The target was the Obg domain of the GTPase Obg from Polaromonas sp.: MKFVDEAFIDIAAGDGGSGCVSFSHEKYKEFGGPNGGDGGRGGHVYAVADVNLNTLVDFRFSRRHEARNGQHGMGSDMFGAKGDDIILKMPVGTILTDAETGEVLFELLVPGEQVLIAKGGDGGFGNLRFKSSTNRAPRSKTPGWPGERKNLKLELKVL

The starting design was a 63-residue minibinder: QERPPEEMNEKELVDEIYKKKDEFIAAYKAGNYDKALEVLQRILALHAQLKIAKAEKARAQNQ

Structure prediction before any mutation:
């Protein structure tokens, strides 16, 4: 039985959550003002060099790895929660290559090294951020920003 | 003249979205809300095209 020294994975960091449009309620004379909060960032994807691993076989059986999206913003200037990160444990000596171009993107050479391999998207702005002297009751928000997606080839070099 | 979103691949669209995010924040902080809204419309168009590009990739993978 031969040792498995390569695998292909598809990773996706989480998208950011959208901003919120919300207003407080006060007097009829005017709106109480915008209070929509920002969305949370999407979760990151990390790789960690783990001395206790010596094969990529688990990645041959689990190709897709997605971090959680950030939550949308809420009223009362409440930010959406960040999406949970994921951490992919790989053997020391793993080389991560872009599967489409062949470019080496990361090398996990130091035991315990943690490397950000896909960045989660930023959270969107809530309507509170659009308040101005000329727009005291803005109805604008931004979407959350997209997280990074990558198709990777993992190779474990045999010494 | 800016590139049409339809000519961009998924990576280019994400990069352009983040570039426009920086432009949006700068215009907003400068109080140039007309410019900020213009840039936001561009961001929304790029997001719409990104959704299309992701759907096309998924369809190609079902062949």

The site consisted mostly of target loops, including the stretch from Ser140 to Gly147, which carries Trp145 and two prolines, Pro143 and Pro146. Asp122 and Phe125 lay in another loop, Phe130 in a helix, and Arg149 and Asn151 in a strand. The binder met this surface with both of its helices. All structures and outcomes here are computed predictions, unverified by experiment.

Round 1 tried V14L in the binder's first helix, where Val14 rested against the target's Pro146. Introducing V14L lowered the predicted affinity. No reliable bound arrangement emerged, so there were no new contacts to read, though the longer leucine may have needed more room than the proline allowed. The starting design remained the current lead.

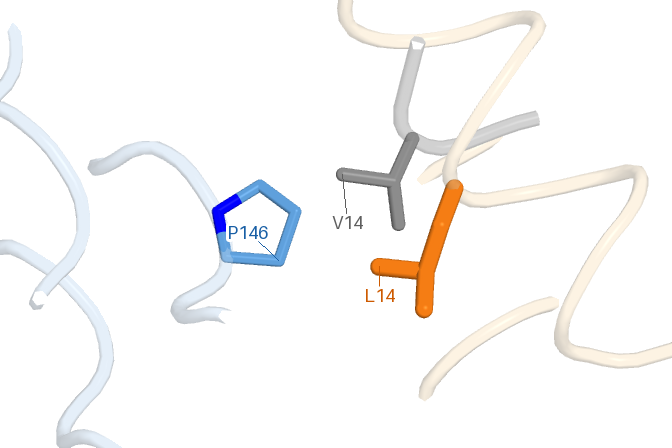
V14L beside the target's Pro146, with the old side chain in gray, the new one in orange and target residues in blue. Throughout, dashed lines are the polar contacts of just the one model drawn; the discussion ignores those that don't recur across predictions.

Round 2 moved to the second helix with L40F, replacing a leucine that lay against the target's Thr142. L40F seemed to diminish the modelled affinity and was dropped. Again the binder could not be placed with confidence. A rigid aromatic ring might be hard to fit here, but that remained a guess.

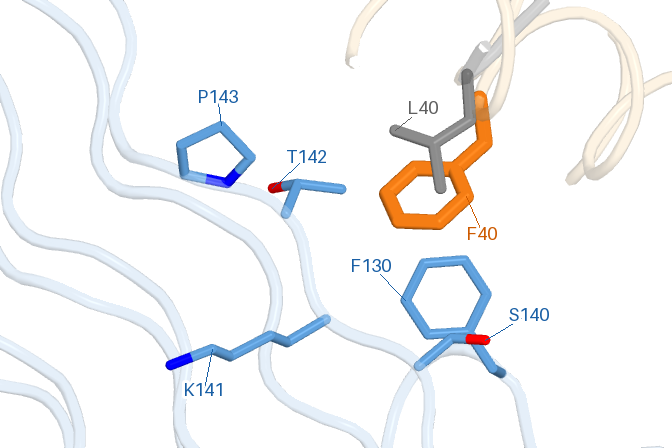
L40F with the target's Phe130 and residues Ser140 through Pro143.

Round 3 tested I17Q in the first helix, where Ile17 touched the target's Trp145 and Pro146. Scoring I17Q suggested much better binding, and it became the current lead. Gln17 kept the Pro146 contact and hydrogen-bonded to Trp145 through its own backbone, while the binder's His47 lost a hydrogen bond to the backbone of the target's Gly144. An unbranched side chain with a polar tip may sit more easily against this loop than isoleucine, which branches right beside the helix backbone.

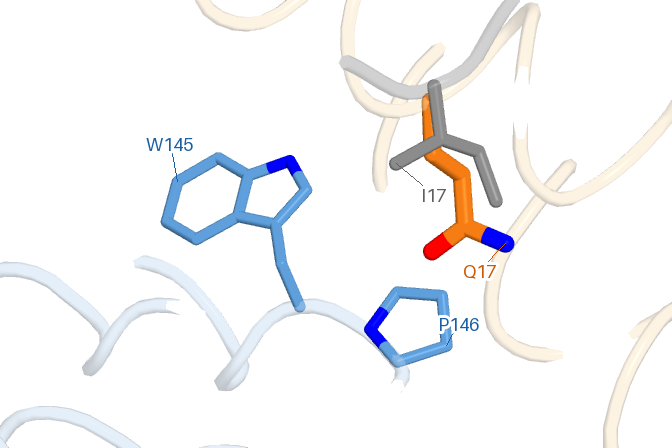
I17Q next to the target's Trp145 and Pro146.

Round 4 made the substitution F24L, at a first-helix position that contacted the target's Phe125 and Phe130. Introducing F24L raised the predicted affinity, and it joined I17Q in the current lead. Leucine reached both rings, and the binder also gained contacts from Lys21 to the target's Phe125 and from Tyr33 to its Ser132. The smaller hydrophobic side chain probably covered the same patch while letting its neighbors settle closer.

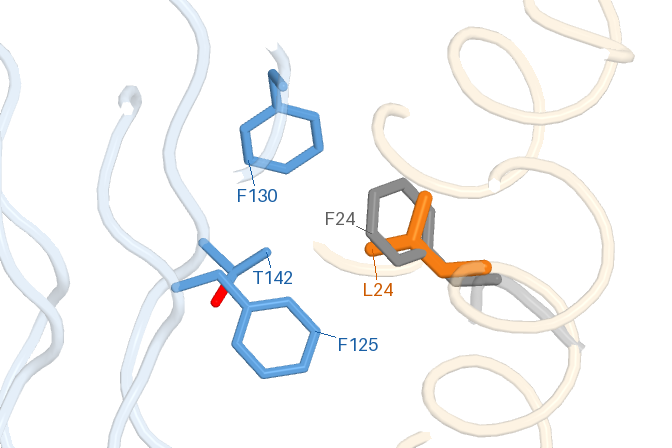
F24L among the target's Phe125, Phe130 and Thr142.

Round 5 tried H47M in the second helix, where His47 leaned on the target's Pro143. H47M seemed to diminish the computed affinity sharply, so histidine stayed. Methionine touched both Pro143 and Trp145, and the binder's Tyr28 picked up the target's Arg129, but the salt bridge from the binder's Lys54 to the target's Asp15 disappeared. The change may have shifted the second helix, at a cost that the extra packing could not repay.

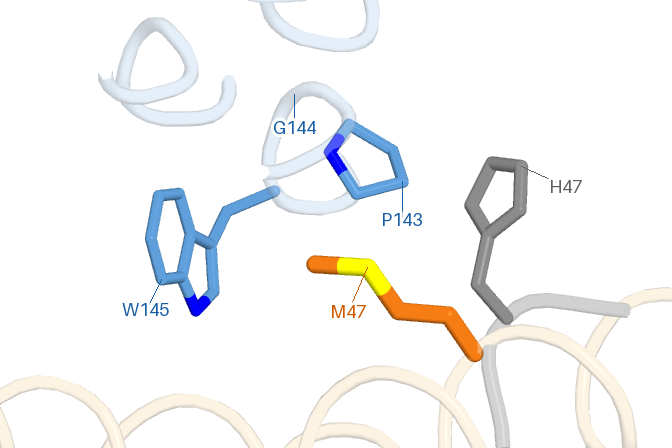
H47M alongside the target's Pro143, Gly144 and Trp145.

Round 6 combined L24Q+Y33L. Leu24 had bridged the target's two phenylalanines, and Tyr33, in the second helix, had touched its Ser132. Scoring the pair suggested much poorer binding, and neither was kept. Leu33 still reached Ser132, but Gln24 contacted only Phe125, and the binder's Tyr28 lost its hold on Phe130. The binder's Leu37 and Ile43 found new contacts with Phe130 and Trp145, respectively. A polar amide in the aromatic patch was a plausible cause, although the two substitutions could not be separated.

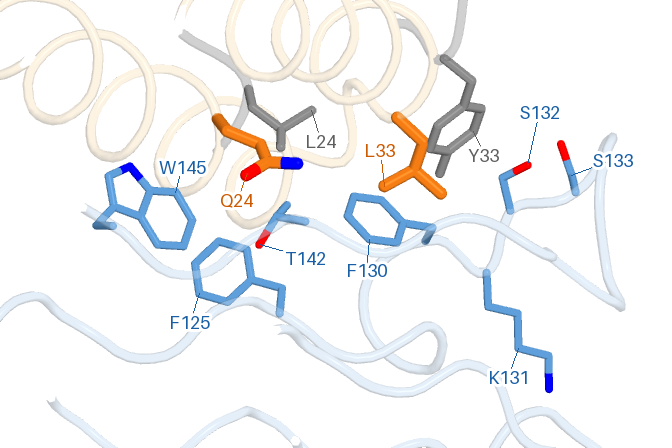
L24Q+Y33L with nearby target residues, including Phe125, Phe130 and Ser132.

Round 7 tested R59A near the end of the second helix, where Arg59 had no lasting contact with the target. Introducing R59A left the predicted affinity about the same, and the current lead stood. Alanine made no steady contact either, which fit a position outside the interface.

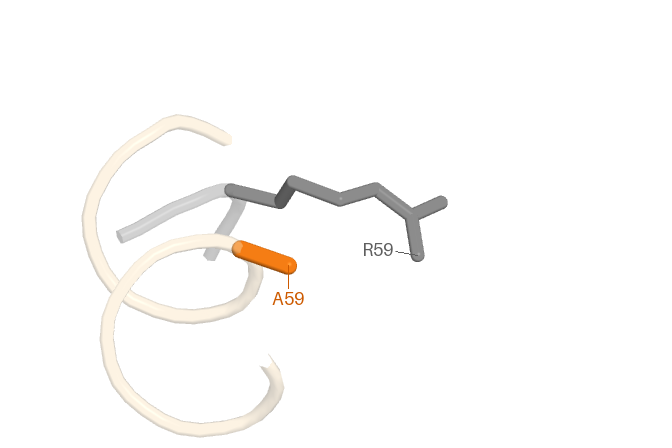
R59A, with no target residue near enough to be drawn.

Round 8 tried the reversal Q17I, removing the glutamine that touched the target's Pro146 and made a backbone hydrogen bond to Trp145. Q17I seemed to diminish the modelled affinity, so Gln17 stayed. Isoleucine lay against both target residues, the binder's Ile43 and His47 reached Trp145, and His47 recovered its bond to Gly144. Meanwhile, the binder's Tyr18 stopped packing against the target's Asp122. The added contacts did not explain the outcome, but the preference for glutamine matched round 3.

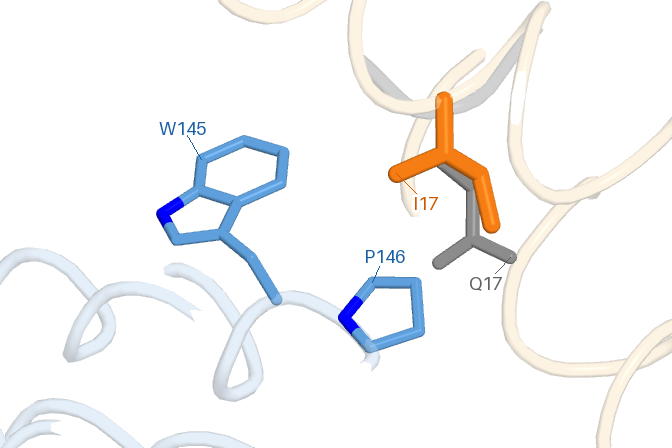
Q17I against the target's Trp145 and Pro146.

Round 9 tested L24S, again at the leucine spanning the target's Phe125 and Phe130. Scoring L24S suggested far poorer binding, and it was set aside. Serine only grazed Phe125. Although the binder's Ile43 gained Trp145, its Tyr18 lost packing on Pro146, its Tyr28 lost a hydrogen bond to Phe130, and its Lys54 lost the salt bridge to Asp15. A small polar side chain probably left the patch unfilled and unsettled the rest of the interface.

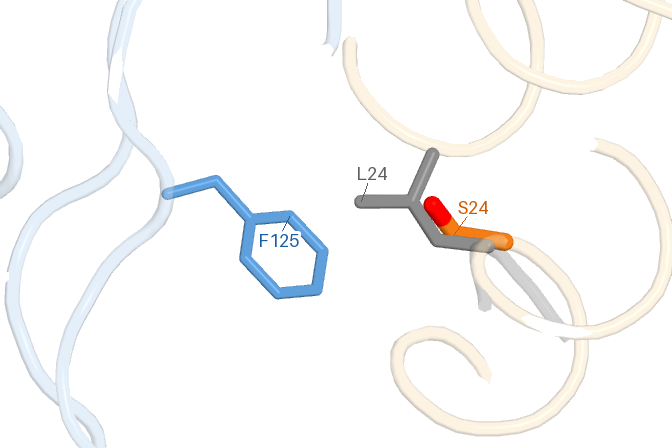
L24S near the target's Phe125, with the old binder laid onto the new pose.

Round 10 made the substitution Y28F in the first helix, where Tyr28 packed against the target's Phe130 and hydrogen-bonded to its backbone. Introducing Y28F kept the predicted affinity roughly level, and the current lead was unchanged. Phenylalanine retained the packing without the hydrogen bond, implying that the tyrosine hydroxyl had contributed little.

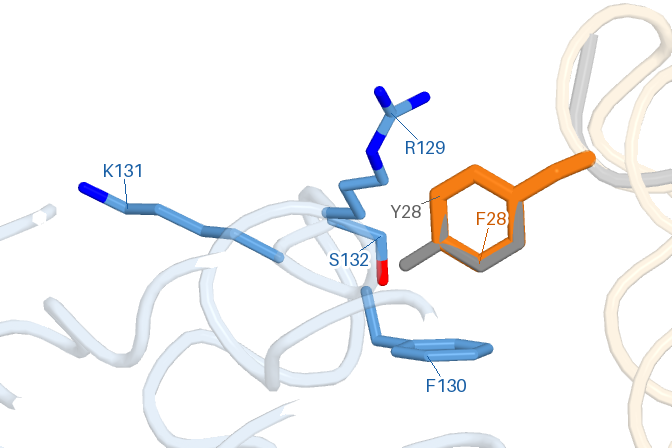
Y28F beside the target's Arg129, Phe130, Lys131 and Ser132.

Round 11 tried K21M in the first helix. Lys21 formed a salt bridge with the target's Asp122 and ran along its Phe125 and Trp145. K21M seemed to diminish the computed affinity greatly and was discarded. No dependable pose was found. Methionine can mimic the hydrocarbon stem of lysine but not its charged tip, so losing the partner for Asp122 was the likely problem.

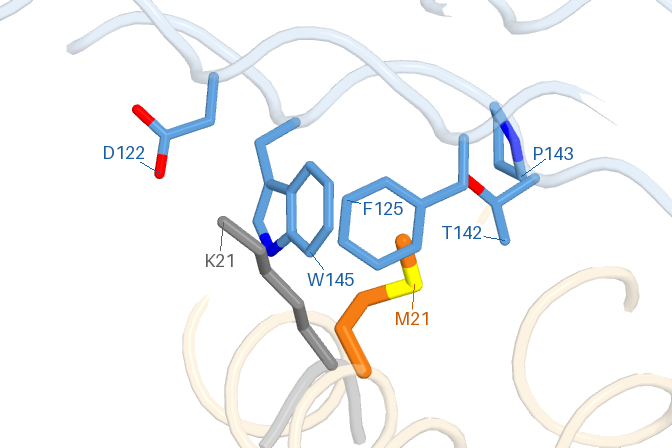
K21M with surrounding target residues, including Asp122, Phe125 and Trp145.

Round 12 tested L24Y, putting tyrosine where leucine touched the target's Phe125 and Phe130. Scoring L24Y suggested poorer binding, so Leu24 stayed. Tyrosine contacted only Phe130, and the binder's Lys21 also came away from Phe125. Together with the phenylalanine and serine results, this pointed to a space suited to a medium-sized hydrophobic side chain.

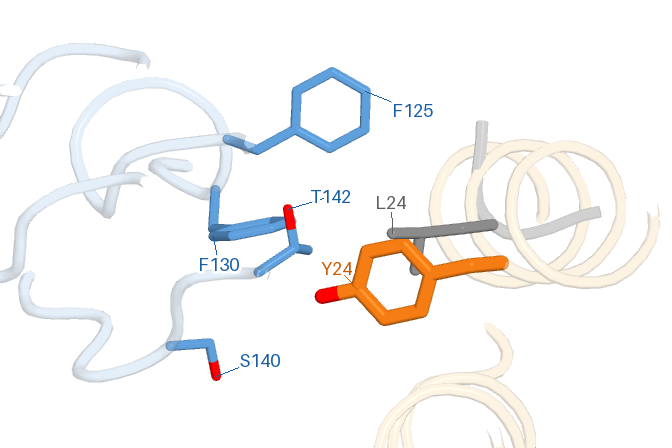
L24Y among the target's Phe125, Phe130, Ser140 and Thr142.

Round 13 paired Y28L+K54R. Tyr28 had packed on the target's Phe130 and bonded to its backbone. Lys54, in the second helix, had paired with the target's Asp15 while lying against the similarly charged Arg149. Introducing the pair raised the predicted affinity, and both entered the current lead.

Leu28 kept the packing on Phe130. Arg54 kept the lysine's contacts and added a hydrogen bond to the backbone of the target's Gly147, while the binder's Lys57 gained a salt bridge to the target's Glu100 and a hydrogen bond to its Asn151. Arginine's broad guanidinium group can serve several partners at once, which may have helped anchor this end of the helix. Neither substitution was tested alone, however, so the credit belonged to the pair.

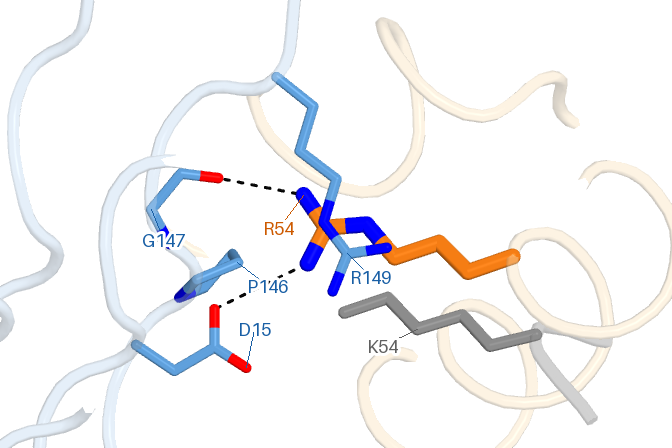
K54R with the target's Asp15, Pro146, Gly147 and Arg149.

Round 14 tried Y18Q in the first helix. Tyr18 lay against the target's Asp122, Trp145 and Pro146, and hydrogen-bonded to the backbones of Asp122 and Pro146. Y18Q seemed to diminish the modelled affinity and was not kept. Glutamine merely brushed Asp122 and Trp145, and the binder's Lys57 lost its salt bridge to Glu100. Glutamine can form hydrogen bonds too, but it apparently lacked the reach and flat surface to tie the two loops together.

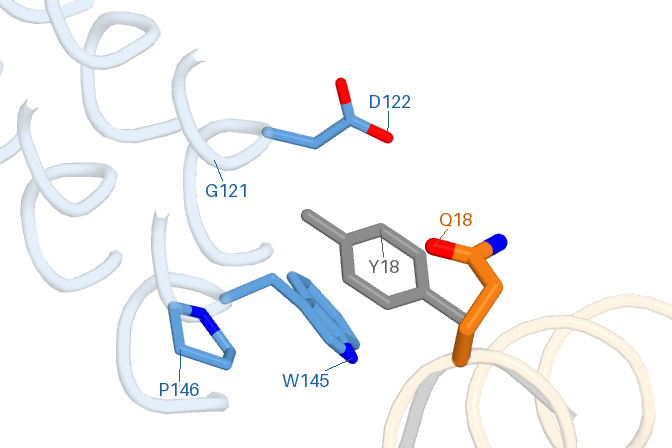
Y18Q near the target's Gly121, Asp122, Trp145 and Pro146.

Round 15 combined L24K+R54F, replacing the leucine on the target's two phenylalanines and the arginine that engaged its Asp15, Gly147 and Arg149. Scoring the pair suggested much poorer binding, and the current lead stood. The complex had no convincing pose. One substitution put a charge into a hydrophobic patch and the other removed a salt bridge, so either or both could have been responsible.

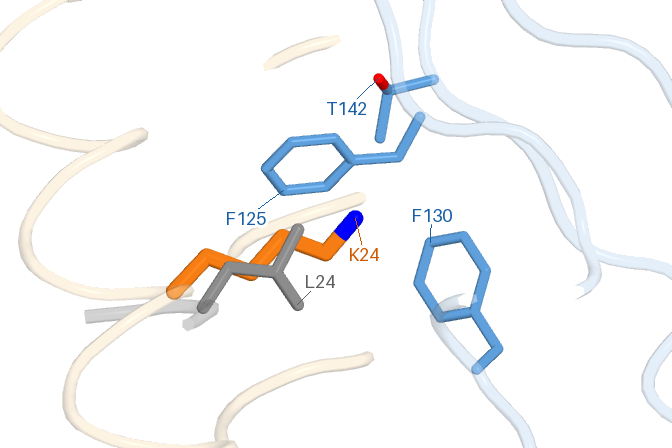
L24K with the target's Phe125, Phe130 and Thr142.

Round 16 tested Q17E, at the glutamine that touched the target's Pro146 and bonded to Trp145 through its backbone. Introducing Q17E left the predicted affinity about where it was, and Gln17 was retained. Glutamate packed against both residues without that hydrogen bond, and the binder's Ile43 lost contact with the target's Pro143. The bond was therefore unlikely to explain glutamine's advantage over isoleucine. The unbranched stem and polar tip shared by glutamine and glutamate fit the results better.

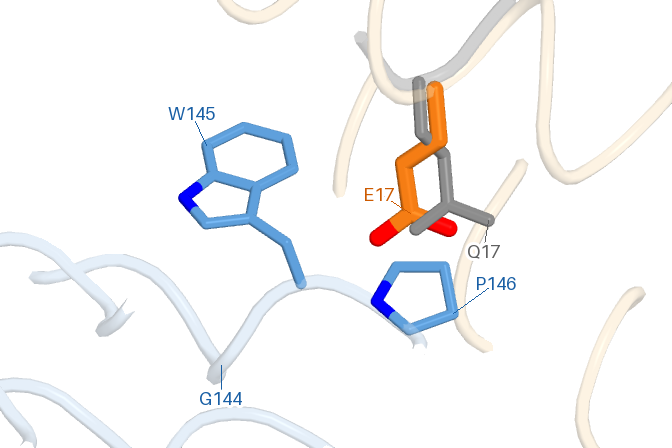
Q17E beside the target's Gly144, Trp145 and Pro146.

Round 17 tried L28M, where Leu28 rested on the target's Phe130. L28M seemed to leave the computed affinity intact, and leucine stayed. Methionine made the same contact, suggesting that this position accepted hydrophobic side chains of various shapes.

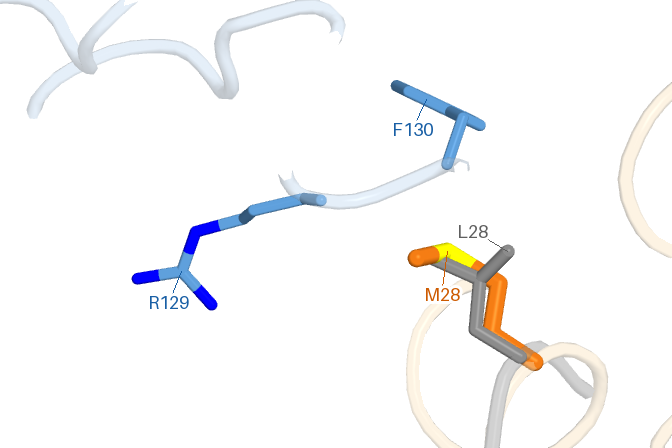
L28M next to the target's Arg129 and Phe130.

The best design overall carried I17Q+F24L+Y28L+K54R. It had a confidently modelled interface and was predicted to bind far better than the starting design.

Its sequence was: QERPPEEMNEKELVDEQYKKKDELIAALKAGNYDKALEVLQRILALHAQLKIARAEKARAQNQ

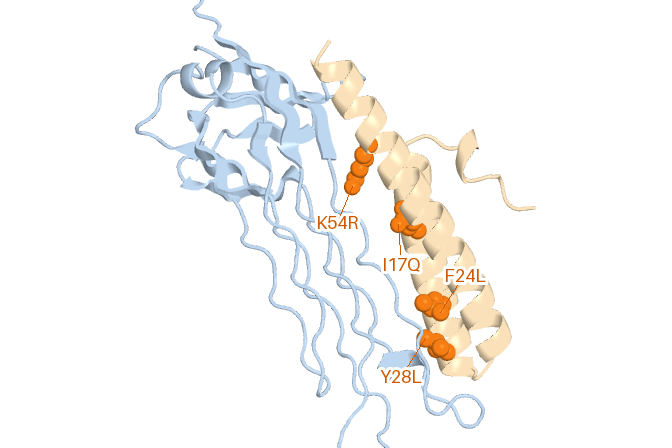
The final complex, with the target in pale blue, the binder in pale orange and the side chains that differ from the start as orange spheres.

Against this target, the predictions favored a first helix that followed the Trp145 and Pro146 loop and continued onto the two phenylalanines. That meant a compact valine at binder position 14, an unbranched glutamine or glutamate at 17, a tyrosine at 18 to link the backbones of Asp122 and Pro146, and a lysine at 21 to pair with Asp122. Position 24 did best with leucine spanning Phe125 and Phe130, whereas position 28 tolerated several hydrophobic side chains against Phe130.

On the second helix, the predictions favored keeping Leu40 by the target's Thr142 and His47 by its Pro143. The best design also had positive charges at binder positions 54 and 57, facing the target's Asp15 and Glu100. The changes to avoid were extra bulk at 14 or 40, isoleucine at 17, glutamine at 18, loss of the charge at 21, aromatic or small polar side chains at 24, and methionine at 47, even when a change brought more contacts with the target.